The target is a four-helix bundle protein from the Terrabacteria group. Its binding site spans neighbouring helices and the C-terminal tail, mixing charged side chains with hydrophobic patches. The binder is an antibody Fv, with VH and VL each numbered sequentially.

Target sequence: MSDYRTLDVWQLSHATRLEIYRLTASYPSSEQFGLISQTRRAASSITSNVAEGAGRGSRREYGRFLSYAIGSANETEDHLLLARDLGYLQPDTWRSITERLERIRSMLIRLRSYLLSAPNDAYPTTGNG

Starting binder: VH: QVQLVQSGAEVKKPGESVKVSCKASGYTFTDYIMHWVRQAPGQGLEWMGWIFPNRDGTQYNEKFKGRVTITADKSTSTAYMELSSLRSEDTAVYYCAREGERGAYWGQGTTVTVSS VL: DIQMTQSPSSLSASVGDRVTITCKASQNVIKFLAWYQQKPGKAPKLLISSATSLQSGVPSRFSGSGSGTDFTLTISSLQPEDFATYFCQQYLYERLTFGQGTKVEIK

Structure prediction before any mutation:
Amino acid sequence: MSDYRTLDVWQLSHATRLEIYRLTASYPSSEQFGLISQTRRAASSITSNVAEGAGRGSRREYGRFLSYAIGSANETEDHLLLARDLGYLQPDTWRSITERLERIRSMLIRLRSYLLSAPNDAYPTTGNG
Amino acid sequence: QVQLVQSGAEVKKPGESVKVSCKASGYTFTDYIMHWVRQAPGQGLEWMGWIFPNRDGTQYNEKFKGRVTITADKSTSTAYMELSSLRSEDTAVYYCAREGERGAYWGQGTTVTVSS
Amino acid sequence: DIQMTQSPSSLSASVGDRVTITCKASQNVIKFLAWYQQKPGKAPKLLISSATSLQSGVPSRFSGSGSGTDFTLTISSLQPEDFATYFCQQYLYERLTFGQGTKVEIK
Repeated sequence: MSDYRTLDVWQLSHATRLEIYRLTASYPSSEQFGLISQTRRAASSITSNVAEGAGRGSRREYGRFLSYAIGSANETEDHLLLARDLGYLQPDTWRSITERLERIRSMLIRLRSYLLSAPNDAYPTTGNG
Repeated sequence: QVQLVQSGAEVKKPGESVKVSCKASGYTFTDYIMHWVRQAPGQGLEWMGWIFPNRDGTQYNEKFKGRVTITADKSTSTAYMELSSLRSEDTAVYYCAREGERGAYWGQGTTVTVSS
Repeated sequence: DIQMTQSPSSLSASVGDRVTITCKASQNVIKFLAWYQQKPGKAPKLLISSATSLQSGVPSRFSGSGSGTDFTLTISSLQPEDFATYFCQQYLYERLTFGQGTKVEIK
């Protein structure tokens, strides 16, 4: 998986999954195989789908895995909303991480749009410096 | 070609509201977060908030909480920033800026002057 | 919230000089740090993202370095068009914050 770790979206998603592991560690132990496990898996699936897509041999396949990553971001948001409503997350904490998920979704969507709709142009980059 | 065209300069009195528009073209409006940033005369850049038009998700700088509203109209590819209860220290140039990998694209800026 | 502190706040330099501007984050921002250039009356222009990644069309005399909390923008040989104000900006956290700026002036 040579270059996926250099992608901004992967790094932001990885930082987010680390924070989710920290946050879910303070949930009630009764949630160990419920919300704790489910939320951690969904958050990890964001980074995993980016890594898997980056290893594929076509733009179409890469884009498909970015769609899966977007779905995982949505699932993570859903679990975090439930955790907030159950009182496991403070509202400010929930808002902070949910807003970061919006940024992650934007990055995934525009990378996918570039890969699926750009016929011959290079992917727009932040530079090759 | 990406363009962000902002509405014209405004002169306001304290206590009024201002709504600045930012019309986007040359890209898929719903794919990109739009930021609002202001700059008071002789001062640095101050982030106000953003909107992701795809889902209407927003985030605001807590300094402006309750006074700023950011919206988007997908049918016209236009983002809006409304600042209420204006004060003299709100005098600034207000920018929209689209997040992106090839560099941020900034609007031309909208000067808002708040004077009594 | 994250404070971004630039140093120096202003400097005077001659064409051809090497210019170094530093930016310190109050918390670890990993590599989610951008540098902008702004000329009077103009919108800011993105120079560098991800701490080190030079934007397309930006001259190679500009470079960025650092990670975590300490970051540097370097102009290896200052040109007349480089006299401007430079800002750092973090984008790891949901609230984006900018440094206060560094004004680079002709000596």

All structures and binding effects here are computed predictions, not laboratory measurements. Each trial makes replacements in the reference, meaning the best design so far, and is compared with it.

## Trial 1: VH 52

Q: What does VH F52->G do to affinity for the target?

A: It sharply lowers predicted affinity, so the reference stays. In CDR-H2, F52 rests against target R105, S106 and I109. The variant has no reliably modelled pose, plausibly because glycine leaves that helix surface uncovered.

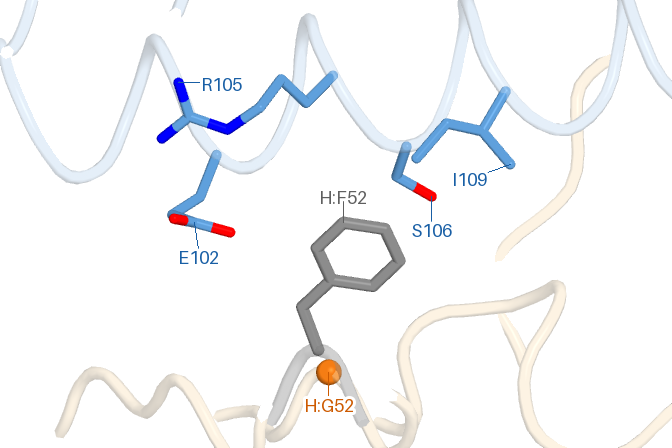
VH F52->G, overlaid on the reference pose, with the old side chain gray, the new residue orange and target E102, R105, S106 and I109 blue. In every panel, a dashed line is a polar contact in that particular model; a bond that most other predictions lack is treated as absent in the text.

## Trial 2: VH 32 and 55

Q: A basic question, but what does VH Y32->Q/R55->H do to affinity?

A: It greatly reduces predicted affinity, and both replacements are dropped. Y32 in CDR-H1 lies against target R110, while R55 in CDR-H2 forms salt bridges with target E77 and E102. The variant cannot be placed confidently. Lost aromatic packing, lost charge pairing or both could be responsible.

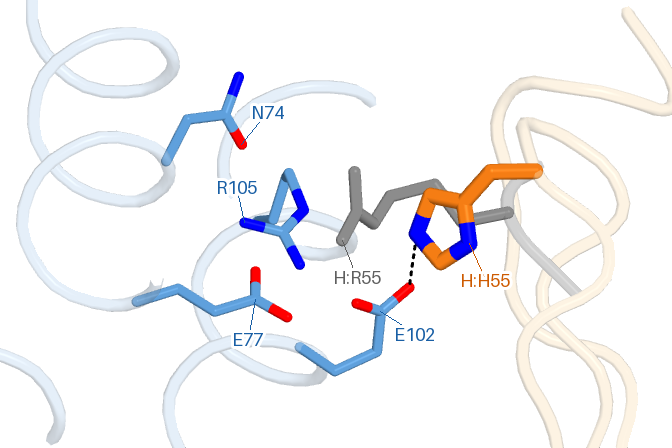
VH R55->H beside target N74, E77, E102 and R105.

## Trial 3: VL 94

Q: Should VL E94->S be considered a downgrade from the reference?

A: No, it is a predicted upgrade and becomes the reference. In CDR-L3, glutamate hydrogen-bonds to target S96 but presses against target E99, another acid. Serine only grazes target E99 and R103, and VH F52 gains contact with target E102. Relieving charge repulsion may outweigh the lost hydrogen bond.

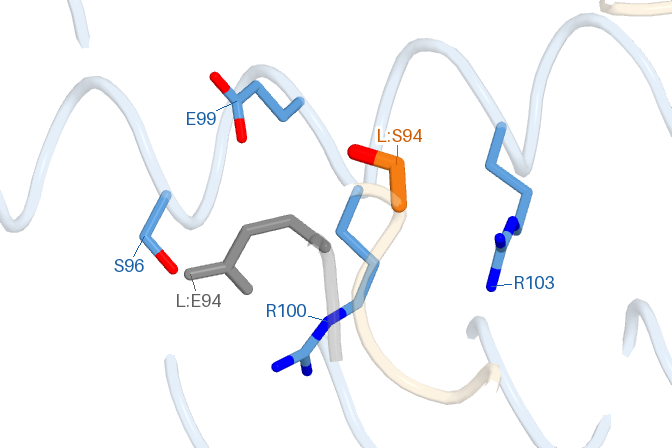
VL E94->S beside target S96, E99, R100 and R103.

## Trial 4: VL 50 and 96

Q: What does VL S50->N/L96->I do to the binder's affinity?

A: It lowers predicted affinity, and neither replacement is kept. In CDR-L2, serine brushes target D8, and asparagine also skims target T126 and G127. In CDR-L3, leucine and isoleucine both just reach target R103. These faint contacts do not explain the decline.

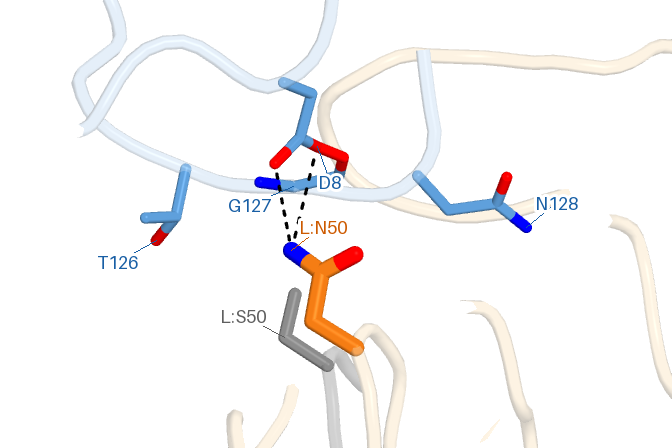
VL S50->N beside target D8, T126, G127 and N128.

## Trial 5: VL 32

Q: Put simply, what does VL F32->L do to affinity?

A: It raises predicted affinity and is carried forward. In CDR-L1, phenylalanine touches target Q11 and L12, whereas leucine meets target D8 and L12. VL Y91 gains a hydrogen bond to target D8, though VH D31 loses contact with target R110. The smaller hydrophobic side chain may let VL settle more snugly.

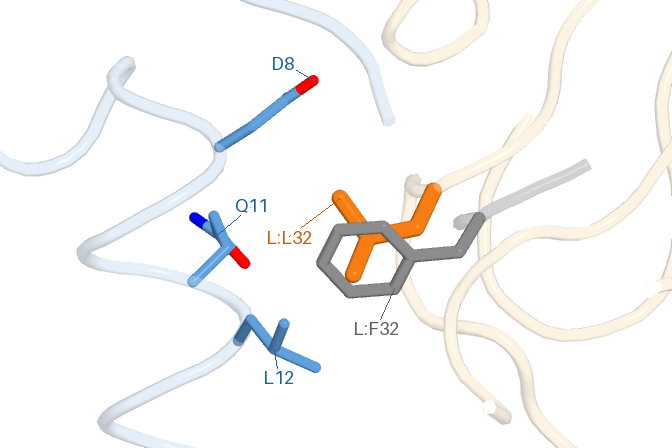
VL F32->L beside target D8, Q11 and L12.

## Trial 6: VL 92 and 93

Q: Is VL L92->Y/Y93->R a step down from the reference?

A: No, it is a predicted step up, and both replacements stay. In CDR-L3, Y92 packs against target L12 and A15, which leucine only grazes. Position 93 trades packing on target R100 for a like charge near it.

The pose shifts: VH E101, VH R102 and VL I30 gain contact with target D8, Y114 and Q11, respectively, while VH R55 loses packing against target E102. Broader packing may outweigh the repulsion, but neither replacement can be credited alone.

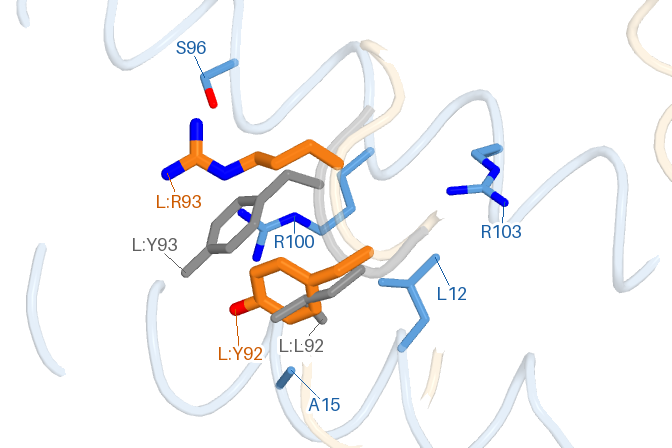
VL L92->Y/Y93->R beside target L12, A15, S96, R100 and R103.

## Trial 7: VH 33 and 57

Q: What does VH I33->P/G57->Y do to affinity for the target?

A: It raises predicted affinity, giving a new reference. In CDR-H1, proline keeps isoleucine's contact with target S106 but gives up target R103. In CDR-H2, tyrosine leans on target E102, which glycine hardly reaches.

As the pose shifts, VH D31, N54 and R55 gain packing against target S113, I109 and E102, respectively. VH loses D31's backbone hydrogen bond to target S106, F52's contact with target E102 and R55's salt bridge to target E77. The pair may improve the overall fit along the helix.

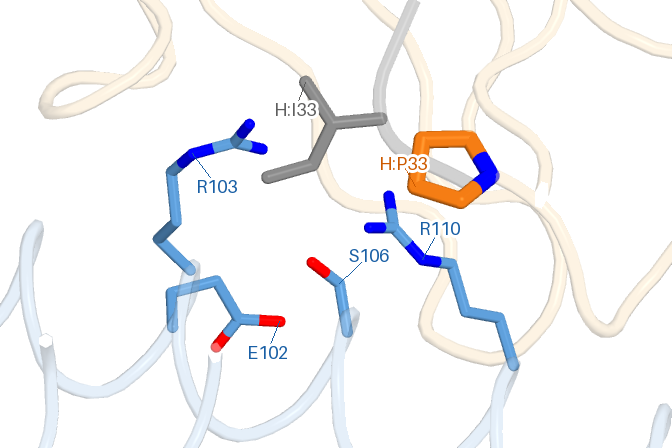
VH I33->P beside target E102, R103, S106 and R110.

## Trial 8: VH 57

Q: Excuse the simple question, but what does VH Y57->H do to affinity?

A: It leaves predicted affinity about the same, and tyrosine stays. Histidine only skims target E102, where tyrosine packs. VH N54 loses contact with target I109, and VH Q59 loses its hydrogen bond to target E99. These contacts therefore seem dispensable here.

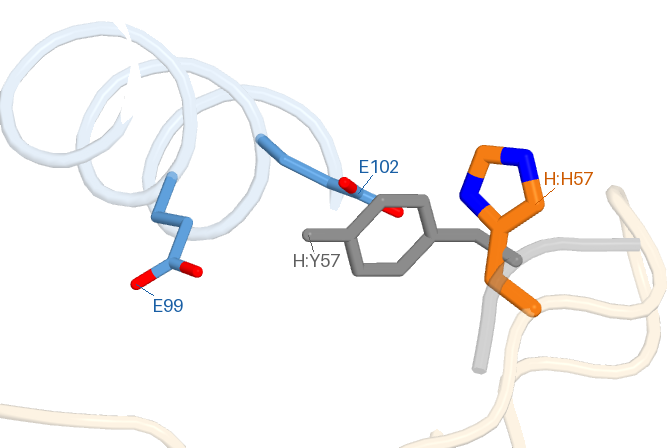
VH Y57->H beside target E99 and E102.

## Trial 9: VH 33 and 102

Q: Should we count VH P33->I/R102->F as a downgrade?

A: Yes, it is a predicted downgrade, so the reference stands. Isoleucine regains target R103, and phenylalanine in CDR-H3 adds target L111 to arginine's contact with target Y114. VH R55 recovers its salt bridge to target E77.

However, VH N54 leaves target I109, while VH E101 loses target L111 and Y114 and sits near the like-charged target D8. That rearrangement may cancel the gains, though the two replacements' effects cannot be separated.

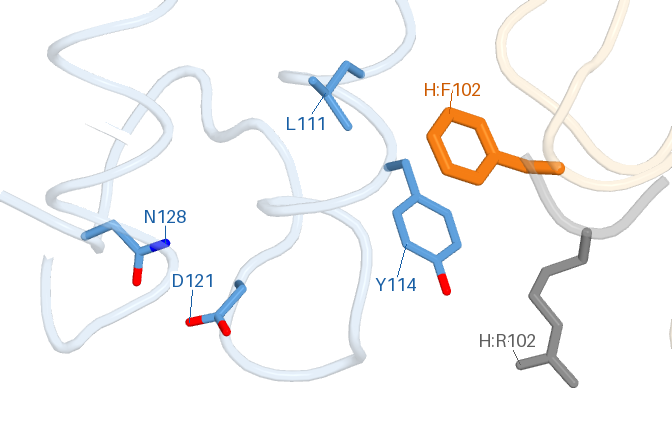
VH R102->F beside target L111, Y114, D121 and N128.

## Trial 10: VH 99 and VL 91

Q: What does VH E99->L/VL Y91->N do to the binder's affinity?

A: It lowers predicted affinity drastically and is discarded. In CDR-H3, E99 forms salt bridges with target R103 and R110. In CDR-L3, Y91 hydrogen-bonds to target D8 and, through its backbone, to target R103. No dependable pose emerges. Leucine cannot pair charges and asparagine has less reach than tyrosine, so either could contribute.

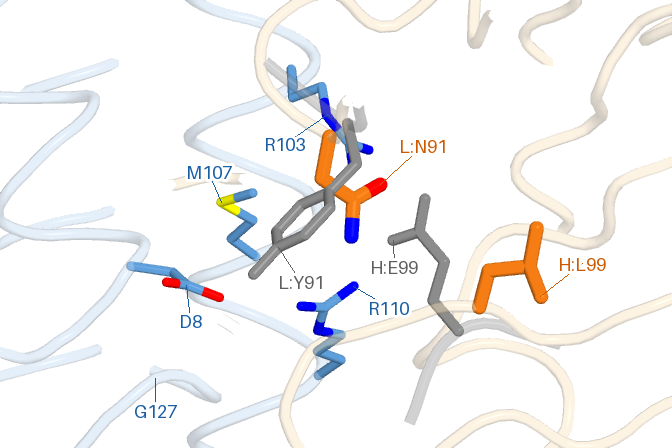
VH E99->L/VL Y91->N, overlaid on the reference pose, beside target D8, R103, M107, R110 and G127.

## Trial 11: VL 92

Q: In plain terms, what does VL Y92->E do to affinity?

A: Predicted affinity holds steady, and tyrosine remains. Glutamate still touches target L12 and turns the hydrogen bond with target R100 into a salt bridge. VH Y32 also gains a hydrogen bond to the backbone of target Y114. These polar gains may offset losing the ring.

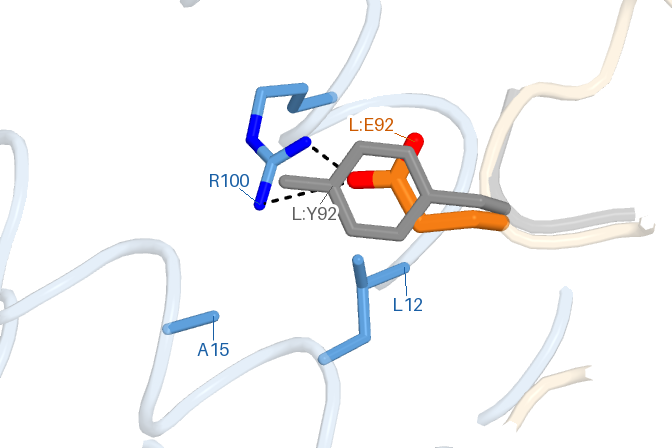
VL Y92->E beside target L12, A15 and R100.

## Trial 12: VH 99

Q: Does VH E99->M amount to a downgrade from the reference?

A: Yes, a large predicted one, so glutamate stays. Methionine is flexible but uncharged and cannot replace the salt bridges to target R103 and R110. The variant's pose is uncertain. Made alone, this replacement suggests that the negative charge matters, consistent with trial 10.

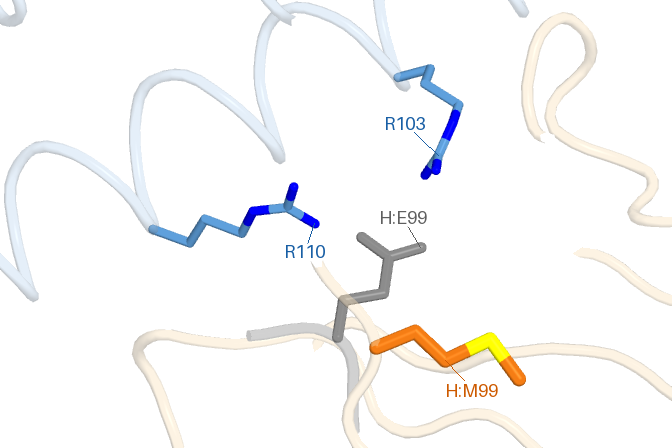
VH E99->M, overlaid on the reference pose, beside target R103 and R110.

## Trial 13: VH 52

Q: What does VH F52->N do to affinity for the target?

A: Nothing meaningful is predicted, and phenylalanine stays. Asparagine exchanges packing against target S106 and I109 for a hydrogen bond to target E102. VL S94 gains one to target R103, while VH N54 and R55 lose packing against target I109 and R105, respectively. Unlike glycine, a polar side chain can apparently compensate for the ring, although the reference has changed since trial 1.

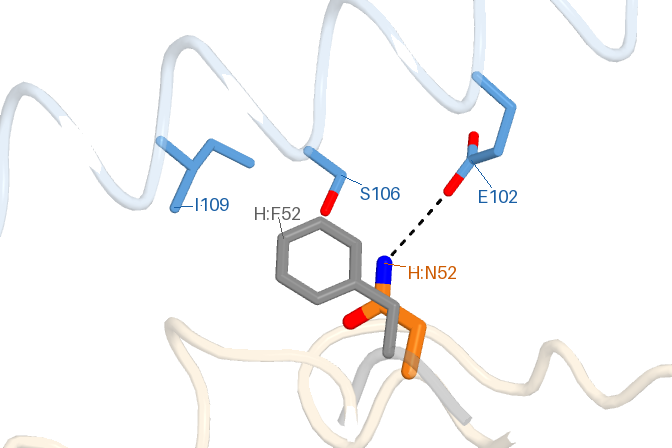
VH F52->N beside target E102, S106 and I109.

## Trial 14: VL 50

Q: Another basic question: what does VL S50->D do to affinity?

A: It reduces predicted affinity severely and is not kept. In this reference, serine hydrogen-bonds to target D8 and the backbone of target G127. The variant adopts a different pose, with aspartate merely brushing target R103 and S106. Repulsion from target D8 is plausible. Size may also matter, since the pair containing neutral asparagine fares poorly in trial 4.

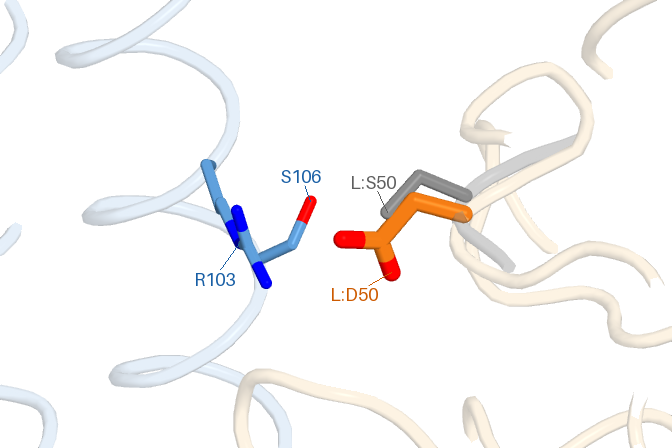
VL S50->D, with the reference binder overlaid on the new pose, beside target R103 and S106.

## Trial 15: VL 92

Q: Should VL Y92->F be considered a downgrade?

A: No, it is essentially a lateral move in the predictions, and the reference stands. Phenylalanine keeps contact with target L12 and lies against target R100 instead of hydrogen-bonding to it. VL I30 gains contact with target A15. Tyrosine's hydroxyl appears optional.

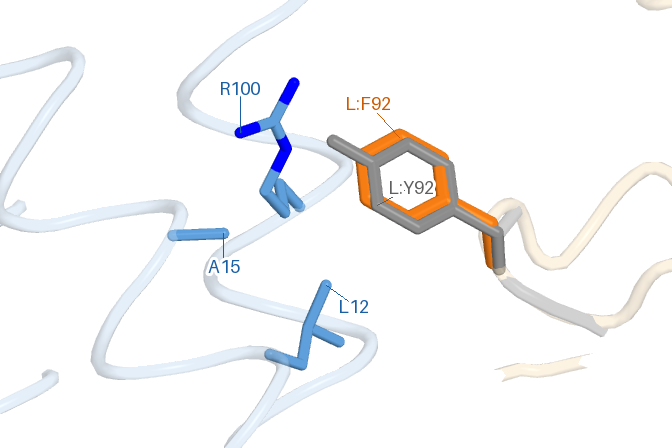
VL Y92->F beside target L12, A15 and R100.

## The resulting design

The overall best is the reference from trial 7, predicted to bind far better than the start. It carries VH I33->P/G57->Y and VL F32->L/L92->Y/Y93->R/E94->S.

Final binder: VH: QVQLVQSGAEVKKPGESVKVSCKASGYTFTDYPMHWVRQAPGQGLEWMGWIFPNRDYTQYNEKFKGRVTITADKSTSTAYMELSSLRSEDTAVYYCAREGERGAYWGQGTTVTVSS VL: DIQMTQSPSSLSASVGDRVTITCKASQNVIKLLAWYQQKPGKAPKLLISSATSLQSGVPSRFSGSGSGTDFTLTISSLQPEDFATYFCQQYYRSRLTFGQGTKVEIK

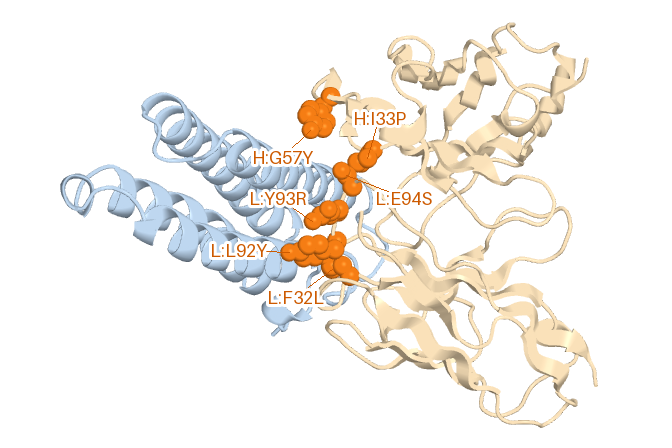
The final complex, with the target pale blue, the binder pale orange and side chains that differ from the start as orange spheres.

## What this target wants

The predictions favor an acid at VH 99 to pair with target R103 and R110, and a small, neutral hydrogen-bonding residue at VL 50 facing target D8 and G127. They prefer leucine to phenylalanine at VL 32, and serine to glutamate at VL 94. VL Y91 also engages target D8, though its contribution is never isolated. Likewise, VH P33 with Y57 and VL Y92 with R93 are favored as pairs.

Other positions allow choice. VH 52 accepts phenylalanine for packing or asparagine for hydrogen bonding, VH 57 tolerates histidine, and VL 92 takes tyrosine, phenylalanine or glutamate, each reaching target L12 and R100.

The predictions argue against glycine at VH 52, a hydrophobic residue at VH 99, and giving up VH Y32 and R55 together. They also disfavor acids at VL 50 and VL 94, where the target presents acids of its own.